# Nanobody design against an ABC transporter domain-containing protein

The target is an ABC transporter domain-containing protein.

Target sequence: MARLRNETIGFVFQAFHLLPRTSAVDNVALPLVYRGVGARQRRAKASEMLERVGLGHRLHHRPNQLSGGEQQRVAIARALVTDPAVLLADEPTGNLDTATGDAVLALLEELNTTSAVALVLVTHDRDVAARASRQIVMRDGVVVPPPGPVVPSPRRPTEDES

Starting nanobody, numbered sequentially like the target: QVQLVESGGGLVQAGDSLRLACAASGITFSDYAMGWFRQAPGKEREYIARISGGGGFTYYADSVKGRYTISRDNAKNTAYLQMNSLKPEDTANYYCAASDFFFGGENESDYKYWGQGTQVTVSS

Folding the sequences together gives this model.
Amino acid sequence: MARLRNETIGFVFQAFHLLPRTSAVDNVALPLVYRGVGARQRRAKASEMLERVGLGHRLHHRPNQLSGGEQQRVAIARALVTDPAVLLADEPTGNLDTATGDAVLALLEELNTTSAVALVLVTHDRDVAARASRQIVMRDGVVVPPPGPVVPSPRRPTEDES
Amino acid sequence: QVQLVESGGGLVQAGDSLRLACAASGITFSDYAMGWFRQAPGKEREYIARISGGGGFTYYADSVKGRYTISRDNAKNTAYLQMNSLKPEDTANYYCAASDFFFGGENESDYKYWGQGTQVTVSS
């Protein structure tokens, strides 16, 4: 308990969960509204995070003006804007075609290797799971041995029992 | 009133290590990225390192990469700069600064609040 630097968890979901009449930057800033961050500061932080995920040119677009991959990048930025200790991604490519899904997974991997943010990936897709440095496999609510080799580990430890 | 107070400076020998601290008050510390800068005699102030408000993102100037580590303890409202393998070239007045930006920045203009500095002198 006392060992956690930041108790905030960022969530990324299969269904994106973006507010449809709200710009990308205002969607990303939303968690900071709940923290009481002032409007200028929260929009600046949200803009920086959208640039970090490759959407600096999409700040004012609404979800219906964004591809599924772009919408997921907005959701990832929103999950990161509180600078969480853990990013929990639940089926993050489930609504995306293979090429778009691979790009989103590459972004998540890059964020995990270039920051201290731990990534916990929950998926039923064996190819997606194989990208993780550590794999916990569950069947009927019970942890079982992994089915095969896992991707090489980043140096940071991951706890995956959310 | 916002205050940033550096401490931990002093005279050390080349090859030694030193840990600087920056105690913050008057702000919600976790909302601010923190940066360290230094100014050697006769030179402009130089960016060294920065850390995001929650500590997830750290960045270093090439001149100190691998030798310095920035960290923060948000429960203590304190940022740290661990300096290892010190060289006479590291002799400078060291400043901490706080930024409204998520990632901070490499420019002085990216920082809203500044400390008064702490002197580090590295003798051969």

All structures and binding outcomes here are computed predictions, and none has been measured experimentally.

## CDR1 and CDR2 near target R35 and D83

Round 1 tests S30R in CDR1, and predicted recognition of the target improves over the starting design. S30 only grazes target R35, while the longer arginine brings a like charge close to it. Binder G54 also loses a backbone hydrogen bond to target R5. Neither change explains the gain, but S30R enters the baseline.

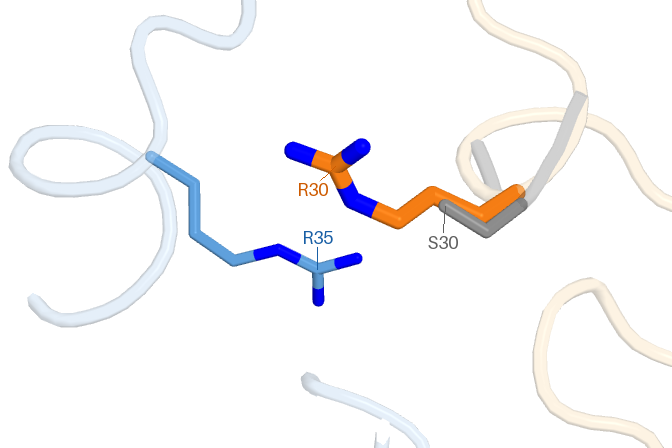
S30R beside target R35, with the old side chain in gray, the new one in orange and the target in blue. Here and below, any dashes link polar atoms that lie close in one sampled model; the text counts only contacts that most of the models share.

Round 2 makes G56S in CDR2, and predicted affinity rises. The glycine backbone hydrogen-bonds to target D83 and to the backbone of target A116. Serine keeps the A116 link, bonds to D83 and also reaches the backbone of target P84. A small hydroxyl seems well suited to this loop's exposed polar groups, and G56S is carried forward.

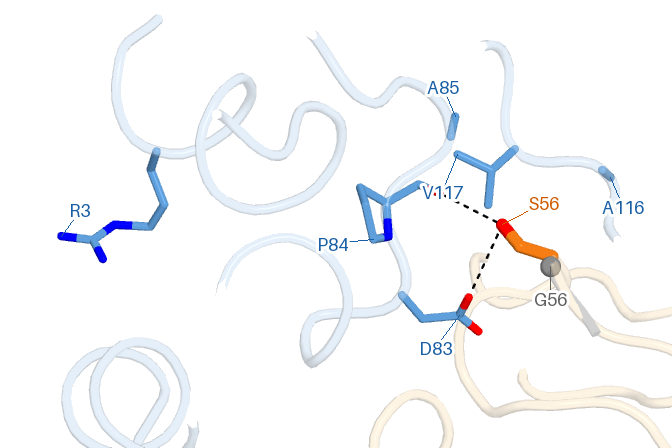
G56S with target D83, P84 and A116 among the surrounding residues.

## CDR3 and CDR2 around target E48 and R52

When F101Y and F103Q are applied to CDR3 in round 3, contact with the target should weaken. F101 packs against target A44 and E48, but tyrosine keeps only A44. Q103 retains the backbone hydrogen bond to target E48 and gives up the phenylalanine's packing on E48, M49 and R52, although binder F57 now touches that arginine. Lost packing on the helix is a plausible cause, but this round cannot divide the blame. Neither substitution is kept.

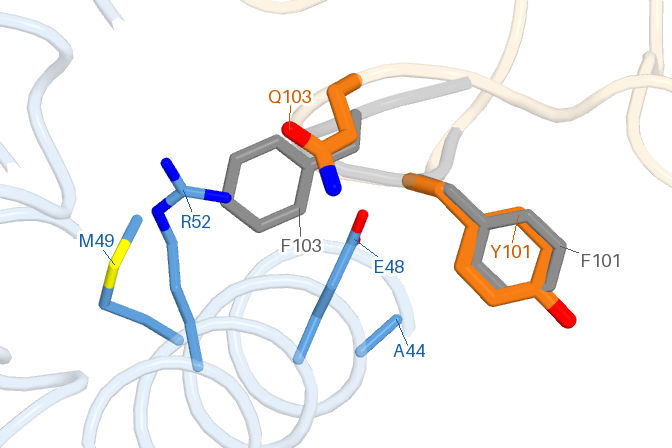
F101Y and F103Q with target A44, E48, M49 and R52.

In round 4, G55S in CDR2 makes predicted binding weaker and is dropped. Both residues form a backbone hydrogen bond to target D83, so the contacts offer no explanation. Glycine can adopt backbone angles that are costly for other residues, and the loop may need that freedom here.

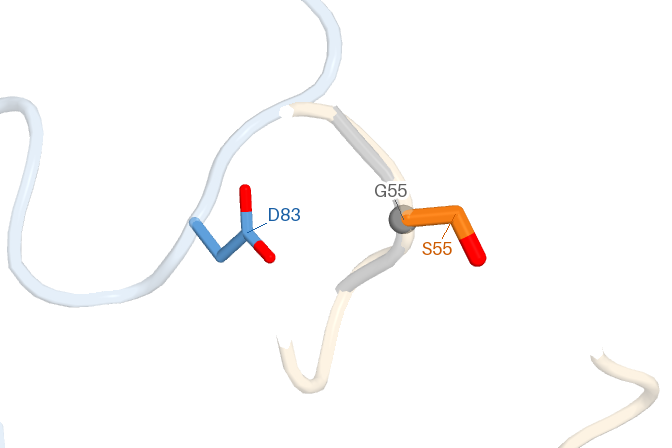
G55S beside target D83.

Round 5 combines F57W and F101G, and modelled recognition is better than in the baseline. F57 rests on target S115 and V117, whereas tryptophan spans target R52, L111 and S115. Its broad ring plausibly suits a surface formed by leucine and the long arginine side chain. G101 trades packing on target A44 and E48 for a backbone hydrogen bond to target K45. Either substitution could drive the gain, and both join the baseline.

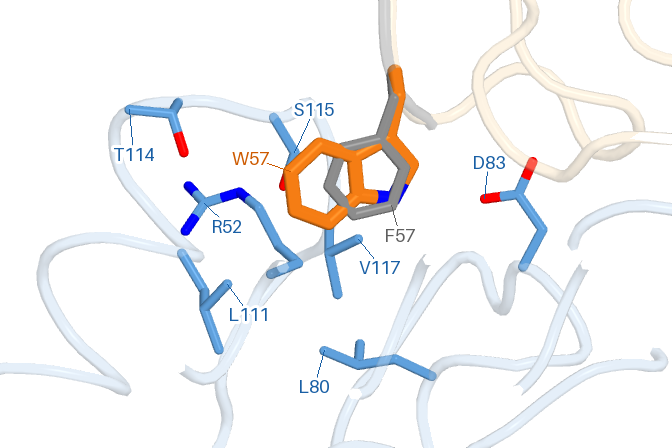
F57W among target residues including R52, L111, S115 and V117.

## The CDR2 loop and neighboring CDR1

Round 6 tries S52L in CDR2, and predicted affinity falls sharply. Binder S52 hydrogen-bonds to target D83, while the leucine variant cannot be placed reliably on the target. Leucine has no hydroxyl to offer the carboxylate and may crowd it as well. The baseline keeps serine.

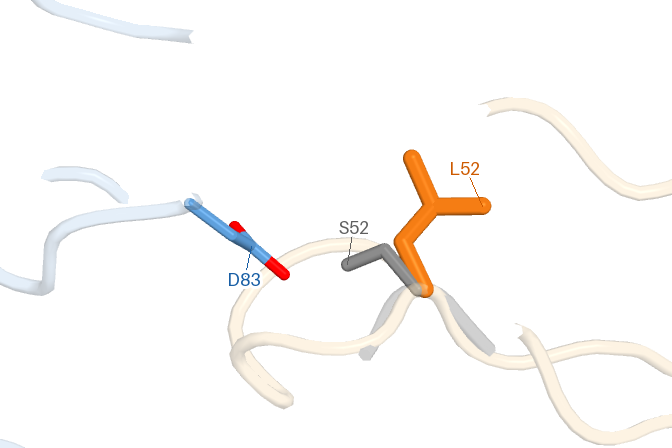
S52L beside target D83, with the variant laid onto the earlier design's pose.

With Y32H in CDR1 in round 7, contact with the target should weaken greatly. Y32 only brushes target Q41 and K45, and histidine makes no lasting contact at all. So slight a contact hardly explains the loss, which suggests that tyrosine helps support the binder's own loops. Y32 stays.

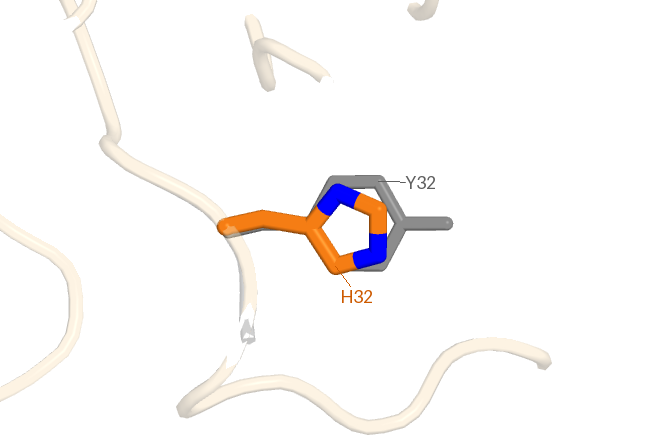
Y32H with the old binder laid onto the new pose, where no target residue is close enough to be drawn.

In round 8, G55K and S56D together make predicted binding much weaker. The original residues hydrogen-bond to target D83, with S56 also engaging target P84 and A116, but the variant has no dependable pose. Aspartate could repel D83, and lysine removes the glycine that seemed useful in round 4. Their effects cannot be separated, and both are discarded.

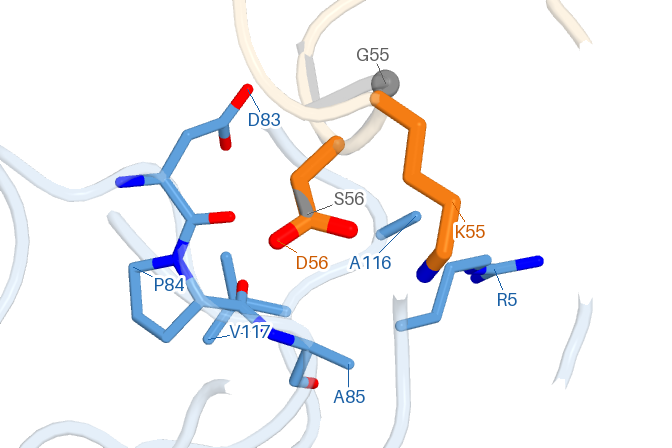
G55K and S56D near target D83, P84 and A116, with the variant laid onto the earlier design's pose.

Round 9 pairs S56R with W57Y, and predicted recognition roughly equals that of the baseline. R56 loses serine's hydrogen bond to target P84, but keeps the A116 link, bonds to the D83 backbone and lies along target D83, P84, A85, A116 and V117. Y57 leaves target R52 and L111 and sits on D83, S115 and V117. The arginine's wider packing may offset the smaller ring, though neither is tested alone. The baseline is unchanged.

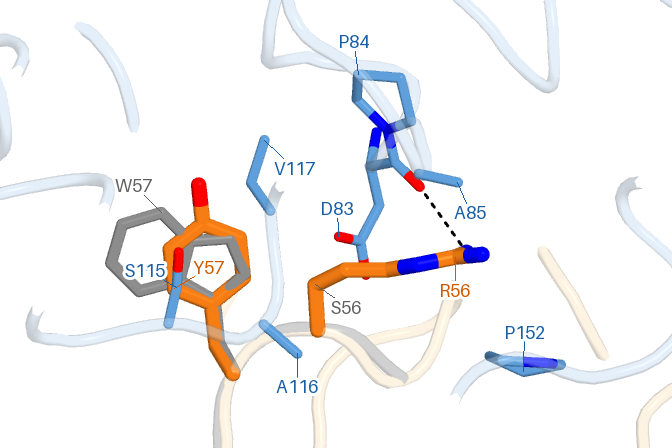
S56R and W57Y near target D83, P84, S115 and V117, with the old binder laid onto the new pose.

After G53D in round 10, predicted affinity is about the same. G53 scarcely reaches target D83. Aspartate packs against target K45, forms a salt bridge with it and bonds to D83 through its backbone. Binder S56 also gains a backbone bond to D83, while binder F102 loses packing on target E48. An exposed salt bridge may barely repay the cost of displacing water, and G53D is not adopted.

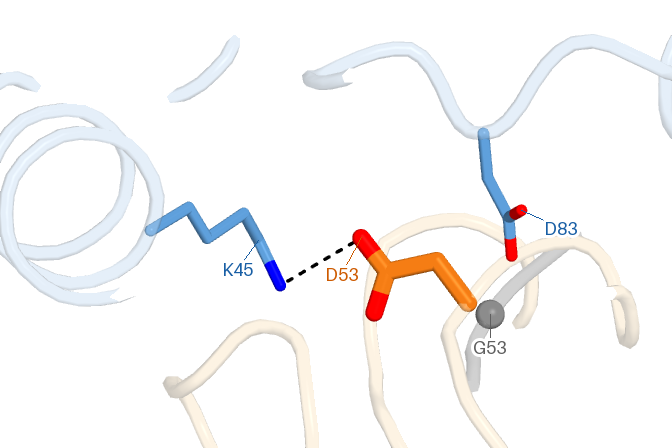
G53D with target K45 and D83.

When round 11 applies G55L, contact with the target is expected to weaken severely. G55 makes its backbone hydrogen bond to target D83, whereas no trustworthy pose emerges with leucine. Taken with the serine and lysine variants, this suggests that the position has little room for a side chain or needs glycine's geometry. G55 is retained.

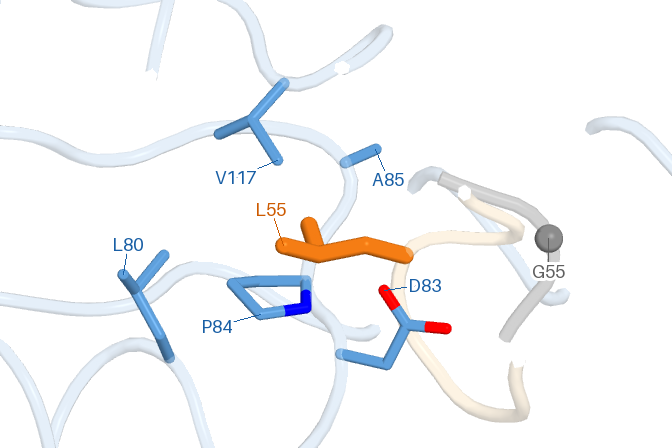
G55L near target L80, D83 and P84, with the variant laid onto the earlier design's pose.

In round 12, G54F makes predicted binding far weaker and is set aside. Phenylalanine keeps the glycine's backbone hydrogen bond to target D83 and adds packing on target R35 and D83. Again, binder S56 gains a backbone bond to D83 and binder F102 loses packing on target E48. These contacts do not account for the drop, but a bulky ring between charged residues may strain the loop or shield them from water.

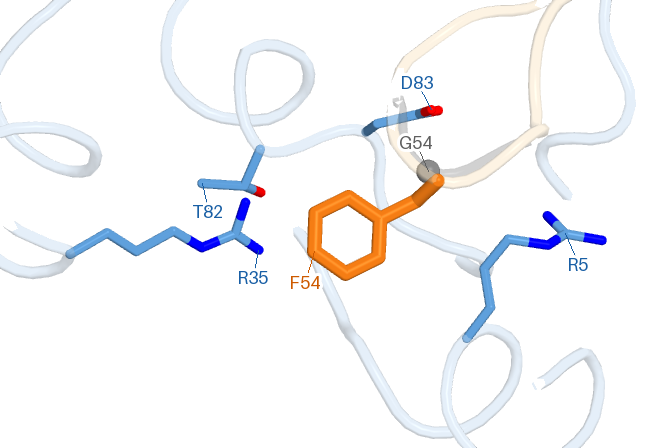
G54F with target R5, R35, T82 and D83.

In the G54A variant of round 13, modelled recognition is about level with the baseline. Alanine preserves the backbone bond to target D83 and packs against that residue, and binder G53 gains its own backbone bond to it. Binder F102 loses packing on target E48 here too, so that loss is unlikely to explain round 12. Position 54 apparently accepts a methyl group but not a large ring. The baseline keeps G54.

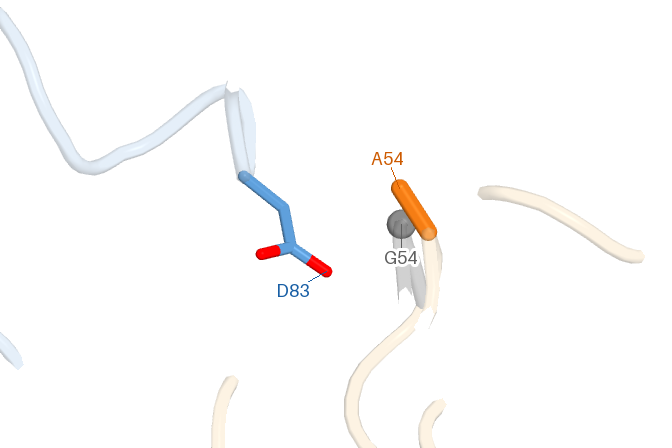
G54A beside target D83.

## CDR3 and CDR1 along the helix bearing target Q41 and K45

Round 14 tests D100E in CDR3, and predicted affinity is essentially unchanged. Both acids pack on target Q41 and make a backbone hydrogen bond to target K45. The longer glutamate exchanges a hydrogen bond to Q41 for a salt bridge with target R40. One polar interaction seems to replace another of similar value, and D100 stays.

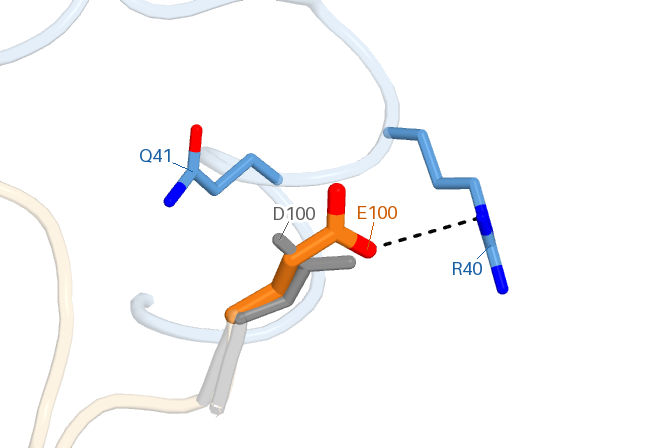
D100E with target R40 and Q41.

With Y32T in round 15, contact with the target should weaken drastically. The tyrosine's light touch on target Q41 and K45 gives way to a complex that cannot be modelled with confidence. Neither histidine nor threonine stands in for it, which fits a supporting role for the larger ring. Y32T is not kept.

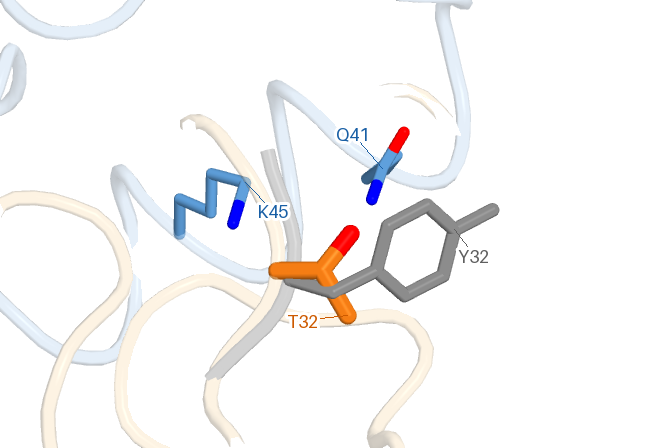
Y32T near target Q41 and K45, with the variant laid onto the earlier design's pose.

In round 16, D31Y in CDR1 and S56D in CDR2 make predicted binding much weaker. The D31 backbone hydrogen-bonds to target Q41 and K45, and S56 bonds to target D83, P84 and A116, but the variant finds no reliable pose. S56D is shared with round 8, so repulsion from D83 is a reasonable suspect. It never appears alone, however, and D31Y could contribute. Both are dropped.

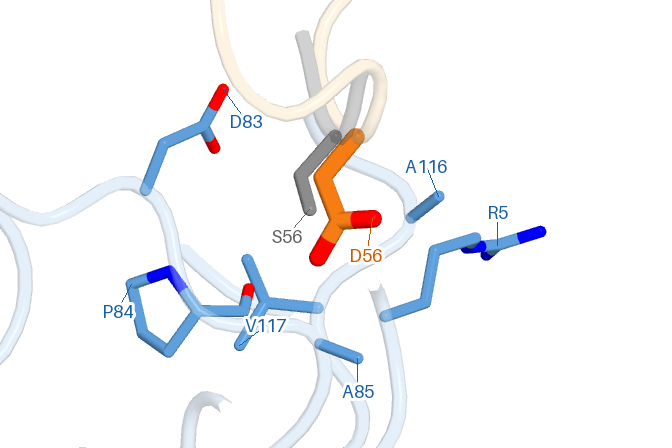
S56D near target D83, P84 and A116, with the variant laid onto the earlier design's pose.

Round 17 tests F103Q alone, and predicted recognition is poorer than in the baseline. Glutamine keeps the backbone bond to target E48 and adds a hydrogen bond to target R52, but loses the ring's packing on E48, M49 and R52. Binder S56 gains a backbone bond to target D83, and binder W57 shifts from target L111 toward L80 and D83. The new contacts apparently cannot replace aromatic packing, which could also explain round 3. F103 remains.

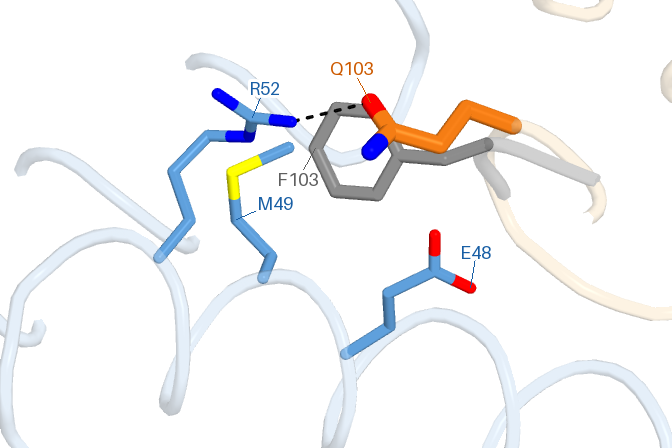
F103Q with target E48, M49 and R52.

## What the target wants from a binder

The best design carries S30R, G56S, F57W and F101G. Its interface is modelled with confidence, and its predicted binding is far better than that of the starting nanobody.

Final sequence: QVQLVESGGGLVQAGDSLRLACAASGITFRDYAMGWFRQAPGKEREYIARISGGGSWTYYADSVKGRYTISRDNAKNTAYLQMNSLKPEDTANYYCAASDGFFGGENESDYKYWGQGTQVTVSS

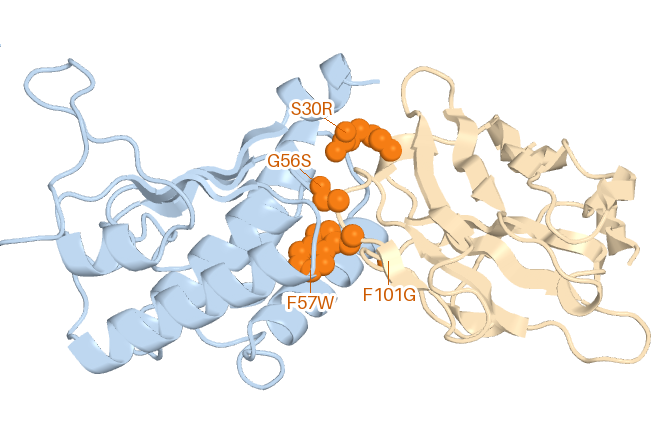
The whole final complex, with the target in pale blue, the binder in pale orange and side chains that differ from the start as orange spheres.

Around target D83, the predictions favor a compact CDR2 rich in hydrogen bonds: serine at binder position 52, glycine or alanine at 54, glycine at 55 and serine at 56. Tryptophan at 57, introduced together with G101, covers target R52, L111 and S115. The R56 and Y57 pair does about as well as S56 and W57.

Along the target helix, they favor aromatic packing from CDR3. Binder F103 covers target E48, M49 and R52, and binder F102, which was never varied, rests on target K45, E48, M49, V81 and D83. The backbones of binder D31, D100 and G101 engage target K45, and either acid serves at 100. In CDR1, Y32 is preferred despite its slight contact. So is R30, which in the final model packs on target R35 and hydrogen-bonds to the backbone of target T82.

The predictions argue against leucine at binder position 52, a large ring at 54, a side chain at 55, smaller residues at 32, glutamine at 103 and, less certainly, aspartate at 56. The added salt bridges at 53 and 100 bring no clear predicted gain.